User: The target is a helicase-associated domain-containing protein from Glutamicibacter.

Target sequence: MTGWHVSRHPEWDMMYAAGLTVREIADRCHQIVATVHLHLQVREKYSPGLRATHEAALARRDPDRPTTSWRRRLDEVLTFHAINQRLPSSQGEVQERSLAQWVASQRTAYQQGKMAAAKIILLDQLPN

Starting antibody Fv, numbered sequentially along each chain: VH: QVQLQESGAEVMKPGASVKISCKATGYSIWFRFLEWVKQRPGHGLEWIGEIIAGVSYAYYNEKFKGKATFTADTSSNTAYMQLSSLTSEDSAVYYCARFETVPDYWGQGTTLTVSS VL: DIELTQSPATLSVTPGDSVSLSCRASQSITNSLHWYQQKSHESPRLLIKYASTRFSGIPSRFSGSGSGTDFTLSINSVETEDFGMYFCQQNNGNQFTFGGGTKLEIK

Structure prediction before any mutation:
């Protein structure tokens, strides 16, 4: 076997070429995001057209650009997590409950296939 | 410490293309938008657009579509802007900046001179 | 696009003076207005984000106010290192835009 030149996960490569993000692949395959990310970084090195194929497929999905307001909400959640070492809970104070509701709505949009790819990548900063 | 290091000054002829780099340290370009801004005397600051490396897709100010092309290399944590079909109107200082909730940390700028 | 109009174009002052710089948006941008300083041959430096929040490391003599369409950057007791250009920037709309700038210069 030629180690680096042969993909150990050709199904991940196919999903990536089809425009799926690293998180989407990790979720479908029950893998850690970091593991899928590392694999694809190596695959891009040994398969020069893979990144371009992914980019073209991703561009055909939903080019919707996250609004600044949406980005601020995510930053609030990330700040909460950095301070408290946990995600916002629906059992907290009003502001914390608002953040928890926002996170829940993003998960719903993701599971329904309604989430723009840029939002999926940005949300990968959060723990599961 | 967040730092953005741009490539050095360029002198180019009309009709050529140039590629400006922006290397980030202190954070990952995978999870953050990176902004590109043009500054020309008499025209102030103009937003060219932004890229997030994780999505592999760029968003351009309509004025710069066809002029600017953004790419990124996550393994070197470096963003790139290519300017095509250069004219004297492209002579400017070009900045990259990290976006968190606003463009907060800026590169030192790349001076481009297009001499006819 | 949302236009930002800064006034005055130039302010000539003596160190120690207190000044106010104006930025007006062509439509409401809520509080999504940010202020930058740019000294000669330097990159922009973020001073104030979201109308009134000082960025890390910015002296307290800088303050911002306003919402909607009318915004003000105030510098209480101008110091010699404060001379230079000041820009407002908005990111409420589809595209980010900048004001034309106010030059703060020594009288």
């Amino acid at each position: 076997m030629t180690g680096w030149h042969v993909s150990r996960h050709p199904e991940w490569d196919m999903m990536y070429a089809a425009g799926l993000t690293v998180r989407e692949i990790a979720d479908r395959c029950h893998q850690i995001v970091a593991t899928v990310h590392l694999h694809l970084q190596v695959r891009e090195k040994y398969s020069p057209g893979l990144r371009a194929t992914h980019e073209a497929a991703l561009a055909r999905r939903d080019p919707d650009r996250p609004t600044t307001s949406w980005r601020r909400r995510l930053d609030e959640v990330l700040t909460f997590h950095a301070i408290n070492q946990r995600l916002p809970s629906s059992q907290g104070e009003v502001q914390e409950r608002s953040l928890a509701q926002w996170v829940a709505s993003q998960r719903t949009a993701y599971q329904q296939g309604k989430m723009a790819a840029a939002k999926i990548i940005l949300l990968d900063q959060l723990p599961n | 410490q967040v730092q953005l290091q741009e490539s050095g000054a360029e002198v180019m002829k009309p009709g050529a293309s140039v590629k400006i780099s922006c290397k980030a340290t202190g954070y990952s370009i995978w999870f953050r938008f990176l902004e590109w801004v043009k500054q020309r005397p008499g025209h102030g600051l103009e937003w060219i657009g932004e890229i997030i490396a994780g999505v592999s897709y760029a968003y351009y100010n309509e004025k710069f579509k066809g002029k600017a092309t953004f790419t990124a290399d996550t393994s070197s944590n470096t963003a790139y802007m290519q300017l095509s079909s250069l004219t004297s109107e492209d002579s400017a200082v070009y900045y990259c900046a990290r976006f968190e909730t606003v463009p907060d940390y800026w590169g030192q700028g790349t001076t481009l001179t297009v001499s006819s | 696009d949302i236009e930002l109009t800064q006034s005055p174009a130039t302010l000539s002052v003596t160190p120690g003076d207190s000044v106010s710089l104006s930025c007006r948006a062509s439509q409401s941008i809520t509080n999504s207005l940010h202020w930058y300083q740019q000294k000669s041959h330097e990159s922009p430096r973020l001073l104030i984000k979201y109308a009134s929040t000082r960025f890390s490391g910015i002296p307290s003599r800088f303050s911002g106010s306003g919402s909607g369409t009318d915004f003000t950057l105030s510098i209480n007791s101008v110091e010699t290192e404060d001379f230079g250009m000041y820009f407002c920037q908005q990111n409420n709309g589809n595209q980010f835009t900048f004001g034309g700038g106010t030059k703060l210069e020594i009288k």

Reply: All structures and binding outcomes here are computed predictions, not measurements.

User: Predict how VH Phe31→Pro with VL Asn31→Gln affects complex formation.

Reply: It is predicted to be strongly disfavoured. VH Phe31 lies against target Asp124 and Gln125, its backbone hydrogen-bonding to Gln125, while VL Asn31 hydrogen-bonds to target Arg72. The variant cannot be placed reliably. Proline may distort CDR-H1, but either substitution could be responsible.

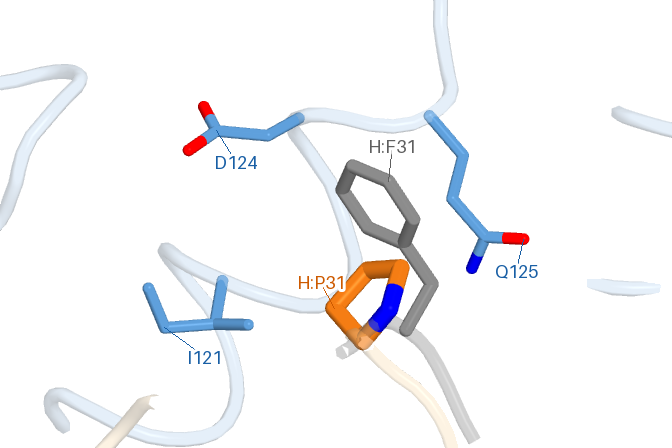
VH Phe31→Pro overlaid on the earlier pose near target Ile121, Asp124 and Gln125, with the old side chain gray, the new orange and target residues blue. In every panel, a dashed line is a polar contact in that particular model; only those that persist from model to model count as bonds in the text.

User: Consider VL Asn91→Asp. Does it raise, lower or preserve binding?

Reply: It lowers predicted binding. In CDR-L3, Asn91 touches target Thr68 and makes a backbone hydrogen bond to it. Aspartate yields no dependable pose; since its shape is similar, the added charge may be unwelcome.

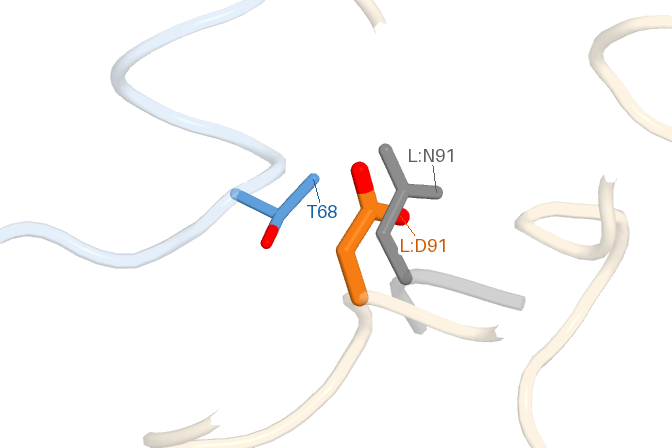
VL Asn91→Asp beside target Thr68.

User: Is VH Ile52→Leu with VH Glu100→Leu an upgrade?

Reply: Yes, a predicted upgrade, and it becomes the running best. In CDR-H2, Leu52 keeps isoleucine's contact with target Leu122 and adds Ala118. In CDR-H3, Glu100 puts a negative charge near target Asp75, whereas leucine simply rests against it. Less repulsion and better packing may both contribute.

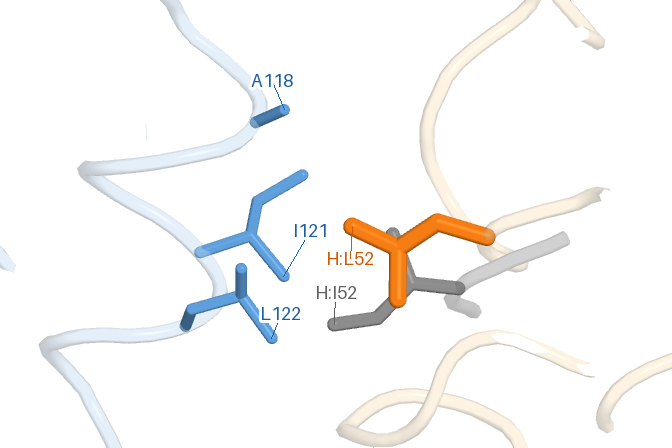
VH Ile52→Leu beside target Ala118, Ile121 and Leu122.

User: What do VH Thr101→Gly and VL Tyr50→Met do to complex formation?

Reply: They are predicted to disfavour it strongly. VH Thr101 contacts target Arg72 and Asp75, while glycine only grazes Asp75. VL Met50 retains tyrosine's contact with Arg72. VH Glu35 gains a salt bridge to target Arg71, and VL Ser32 a hydrogen bond to Arg72, but a looser loop or the missing aromatic ring may outweigh both.

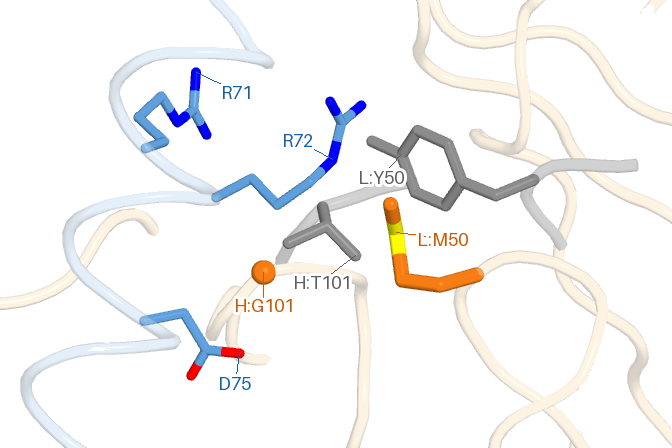
VH Thr101→Gly and VL Tyr50→Met beside target Arg71, Arg72 and Asp75.

User: Does VH Glu50→Pro raise, lower or preserve binding?

Reply: It lowers predicted binding sharply. Glu50 in CDR-H2 forms salt bridges with target Arg65 and Arg71. Proline cannot pair with either and may strain the backbone, which could explain why no reliable pose emerges.

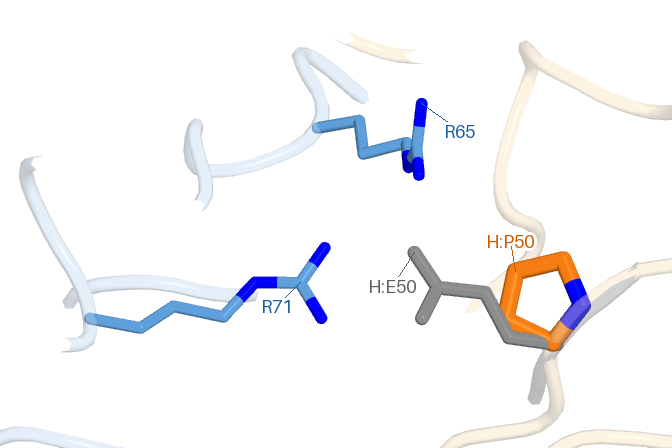
VH Glu50→Pro overlaid on the earlier pose, with target Arg65 and Arg71.

User: Is VH Thr101→Ser with VH Pro103→Met an upgrade?

Reply: Yes, a computed upgrade, and both join the running best. Serine keeps threonine's contacts with target Arg72 and Asp75 and adds a hydrogen bond to Asp75, perhaps because its hydroxyl turns more freely. Neither residue at VH 103 touches the target consistently, though an indirect contribution is possible. VH Tyr57 loses contact with target Ala59.

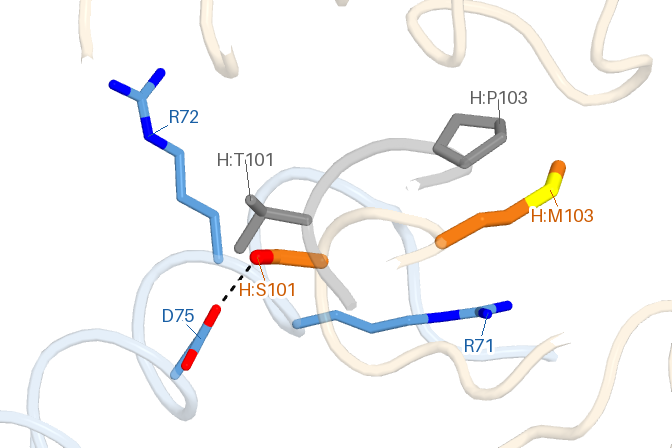
VH Thr101→Ser and Pro103→Met with target Arg71, Arg72 and Asp75.

User: Predict the effect of VH Tyr59→His with VH Leu100→Trp.

Reply: Complex formation is predicted to be heavily disfavoured. Histidine stays against target Arg65, as tyrosine does, and adds a hydrogen bond. Tryptophan meets target Asp75 and Leu78, just as leucine does in the running best. These contacts do not explain the drop.

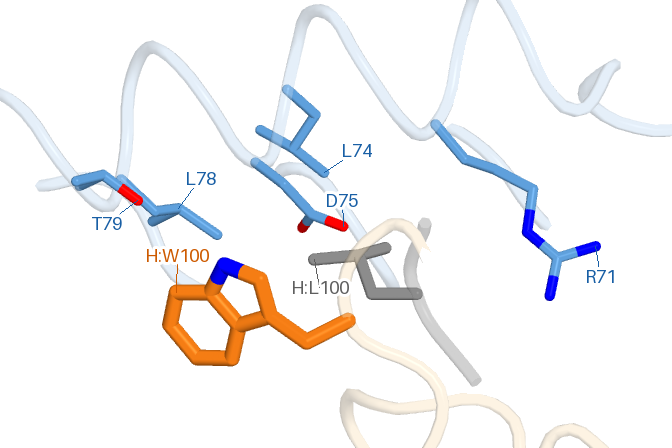
VH Leu100→Trp near target Leu74, Asp75 and Leu78.

User: Consider VH Tyr57→Glu. Does binding rise, fall or hold?

Reply: Predicted binding roughly holds. Neither side chain makes a lasting target contact in this design, which may explain the tolerance. The running best keeps tyrosine.

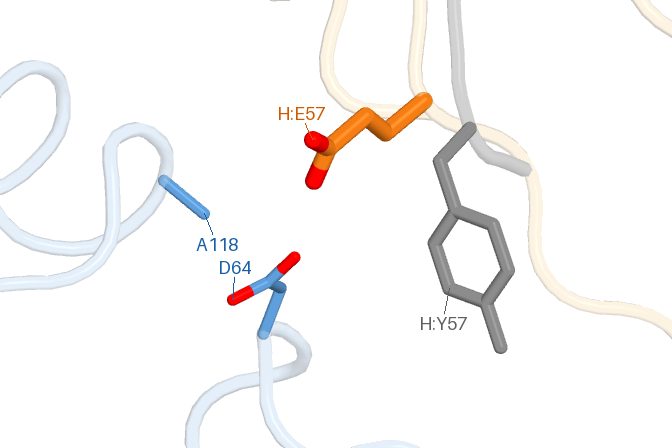
VH Tyr57→Glu with target Asp64 and Ala118, the old binder overlaid on the new pose.

User: Is VH Leu52→Trp with VL Tyr50→Met an upgrade?

Reply: No, a predicted downgrade. Tryptophan adds target Ile121 to leucine's contacts with Ala118 and Leu122. Methionine still meets target Arg72, but VL Asn31 loses its hydrogen bond to that arginine. Both trials containing VL Met50 fare worse, which casts suspicion on it without isolating it.

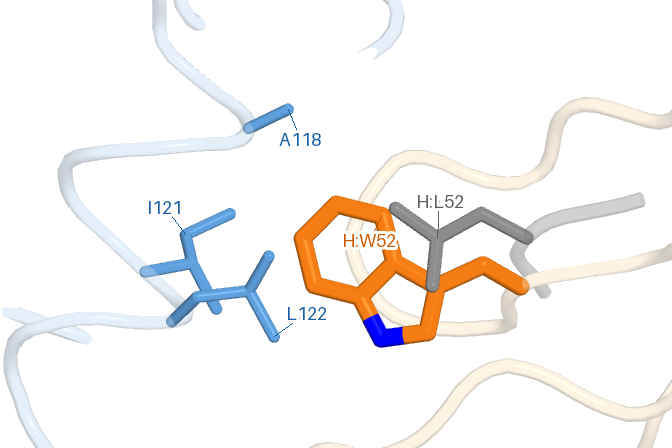
VH Leu52→Trp beside target Ala118, Ile121 and Leu122.

User: How does VH Phe31→Thr affect complex formation?

Reply: It is predicted to favour it, and threonine enters the running best. The contact with target Asp124 goes, while the packing and backbone hydrogen bond with Gln125 remain. VH Tyr57 also gains a hydrogen bond to target Arg65. A small polar residue here may let the neighbouring loops settle better.

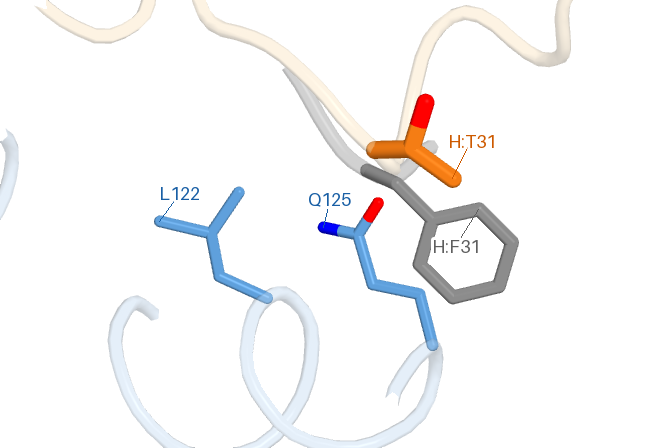
VH Phe31→Thr with target Leu122 and Gln125, the old binder overlaid on the new pose.

User: Consider VH Arg32→Leu with VH Phe99→Glu. Do they raise, lower or preserve binding?

Reply: They lower predicted binding greatly. Leucine touches target Gln125 without arginine's hydrogen bond, and glutamate replaces aromatic packing against target Arg71 with a salt bridge. VH Leu52 loses the contact with target Ile121 that it has in the running best, and VH Tyr57 its hydrogen bond to target Arg65. The new charge pair apparently cannot repay these losses.

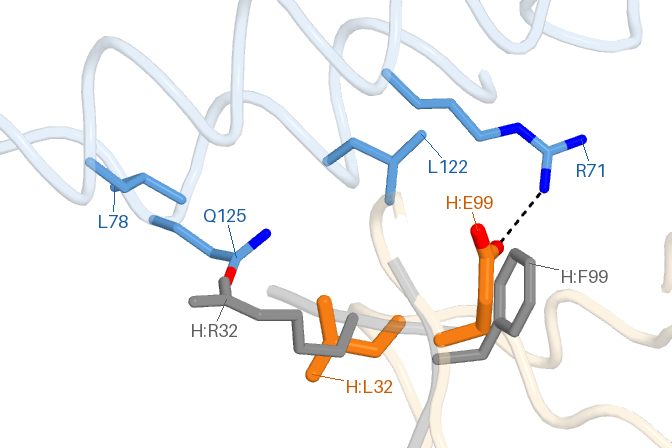
VH Arg32→Leu and Phe99→Glu with target Arg71, Leu78, Leu122 and Gln125.

User: Is VH Trp30→Leu with VH Leu100→Asp an upgrade?

Reply: No, a large predicted downgrade. Tryptophan rests on target Ile121, whereas leucine only brushes Ile121 and Leu122. Aspartate trades packing against target Leu74 and Asp75 for a like charge beside Asp75. VH Tyr57 loses its hydrogen bond to target Arg65, and VH Ser101 its contact with target Arg72. Repulsion and thinner packing are both plausible causes.

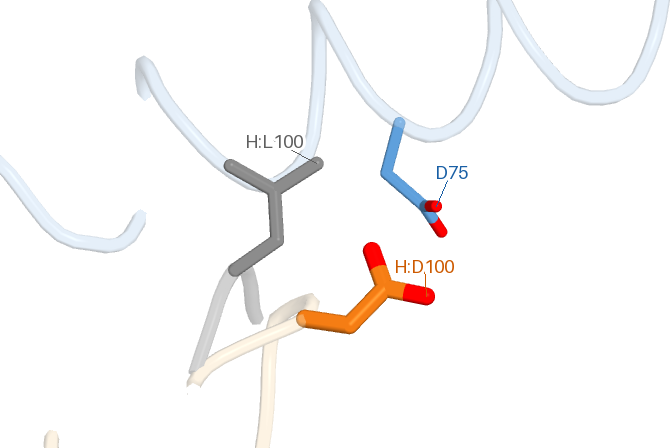
VH Leu100→Asp with target Asp75, the old binder overlaid on the new pose.

User: Predict the outcome of VH Arg32→Ser with VH Val55→Leu.

Reply: Complex formation is predicted to be far less favourable. Serine hardly reaches target Leu122 and Gln125, forfeiting arginine's hydrogen bond, while leucine adds target Ala118 to valine's Ala117 and Ile121. The binder shifts: VH Tyr57 leaves target Arg65 for Pro63, VH Phe99 picks up target Thr68, and VH Leu100 loses target Leu74. Either the missing bond or the extra bulk could drive this.

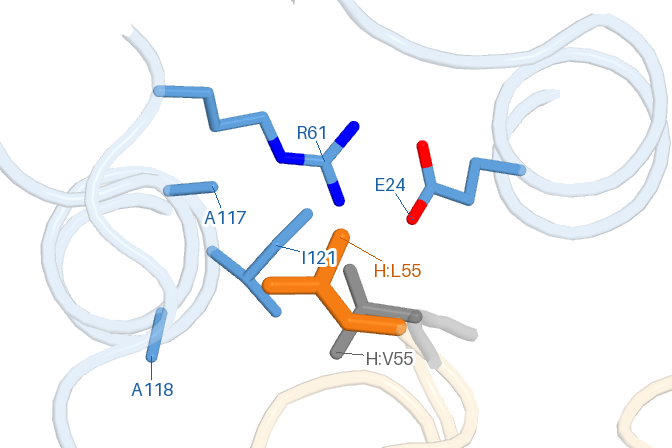
VH Val55→Leu with target Ala117, Ala118 and Ile121, the old binder overlaid on the new pose.

User: Do VH Thr31→Leu and VH Leu100→Tyr raise, lower or preserve binding?

Reply: They lower predicted binding steeply. Leucine keeps threonine's interactions with target Gln125 and adds Ile121, while tyrosine meets target Asp75 and Leu78 in place of Leu74 and Asp75. The pose moves, VH Val55 gains target Ala118, and VH Tyr57 loses its hydrogen bond to target Arg65. Either larger side chain may nudge the binder out of position.

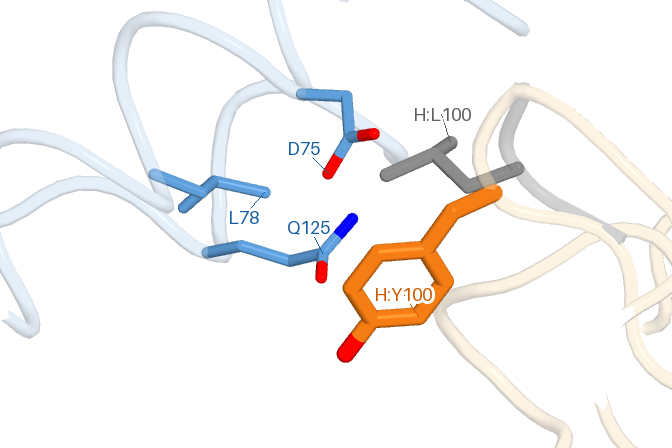
VH Leu100→Tyr with target Asp75, Leu78 and Gln125, the old binder overlaid on the new pose.

User: Which design is best overall?

Reply: The one carrying VH Phe31→Thr, Ile52→Leu, Glu100→Leu, Thr101→Ser and Pro103→Met, with VL unchanged. It is predicted to bind far better than the start, through a confidently modelled interface.

Its sequence: VH: QVQLQESGAEVMKPGASVKISCKATGYSIWTRFLEWVKQRPGHGLEWIGEILAGVSYAYYNEKFKGKATFTADTSSNTAYMQLSSLTSEDSAVYYCARFLSVMDYWGQGTTLTVSS VL: DIELTQSPATLSVTPGDSVSLSCRASQSITNSLHWYQQKSHESPRLLIKYASTRFSGIPSRFSGSGSGTDFTLSINSVETEDFGMYFCQQNNGNQFTFGGGTKLEIK

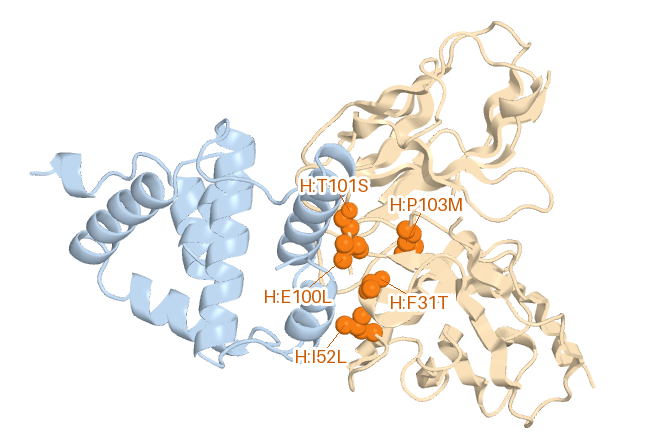
The final complex, with the target pale blue, the binder pale orange and side chains that differ from the start as orange spheres.

User: What does this target want from a binder?

Reply: The predictions favour partners for three target arginines. Acidic VH Glu50 bridges Arg65 and Arg71, VH Tyr57 and Tyr59 lie against Arg65, and VH Phe33 and Phe99 against Arg71. VL Asn31 and Tyr50 meet Arg72. Nearby, neutral VL Asn91 suits target Thr68.

Around target Asp75, they favour an uncharged, medium-sized residue at VH 100 and a small hydroxyl at VH 101. Along the target's helical stretch from Ala117 to Gln125, they favour hydrophobic VH Trp30, Leu52 and Val55, with small VH Thr31 and hydrogen-bonding VH Arg32 at Gln125.

They argue against proline at VH 50 and aspartate at VL 91. Paired substitutions give more tentative warnings against acids or large aromatics at VH 100, glycine at VH 101, proline at VH 31, methionine at VL 50 and replacing VH Arg32. Extra contacts alone do not ensure better predicted binding, especially when existing hydrogen bonds are lost.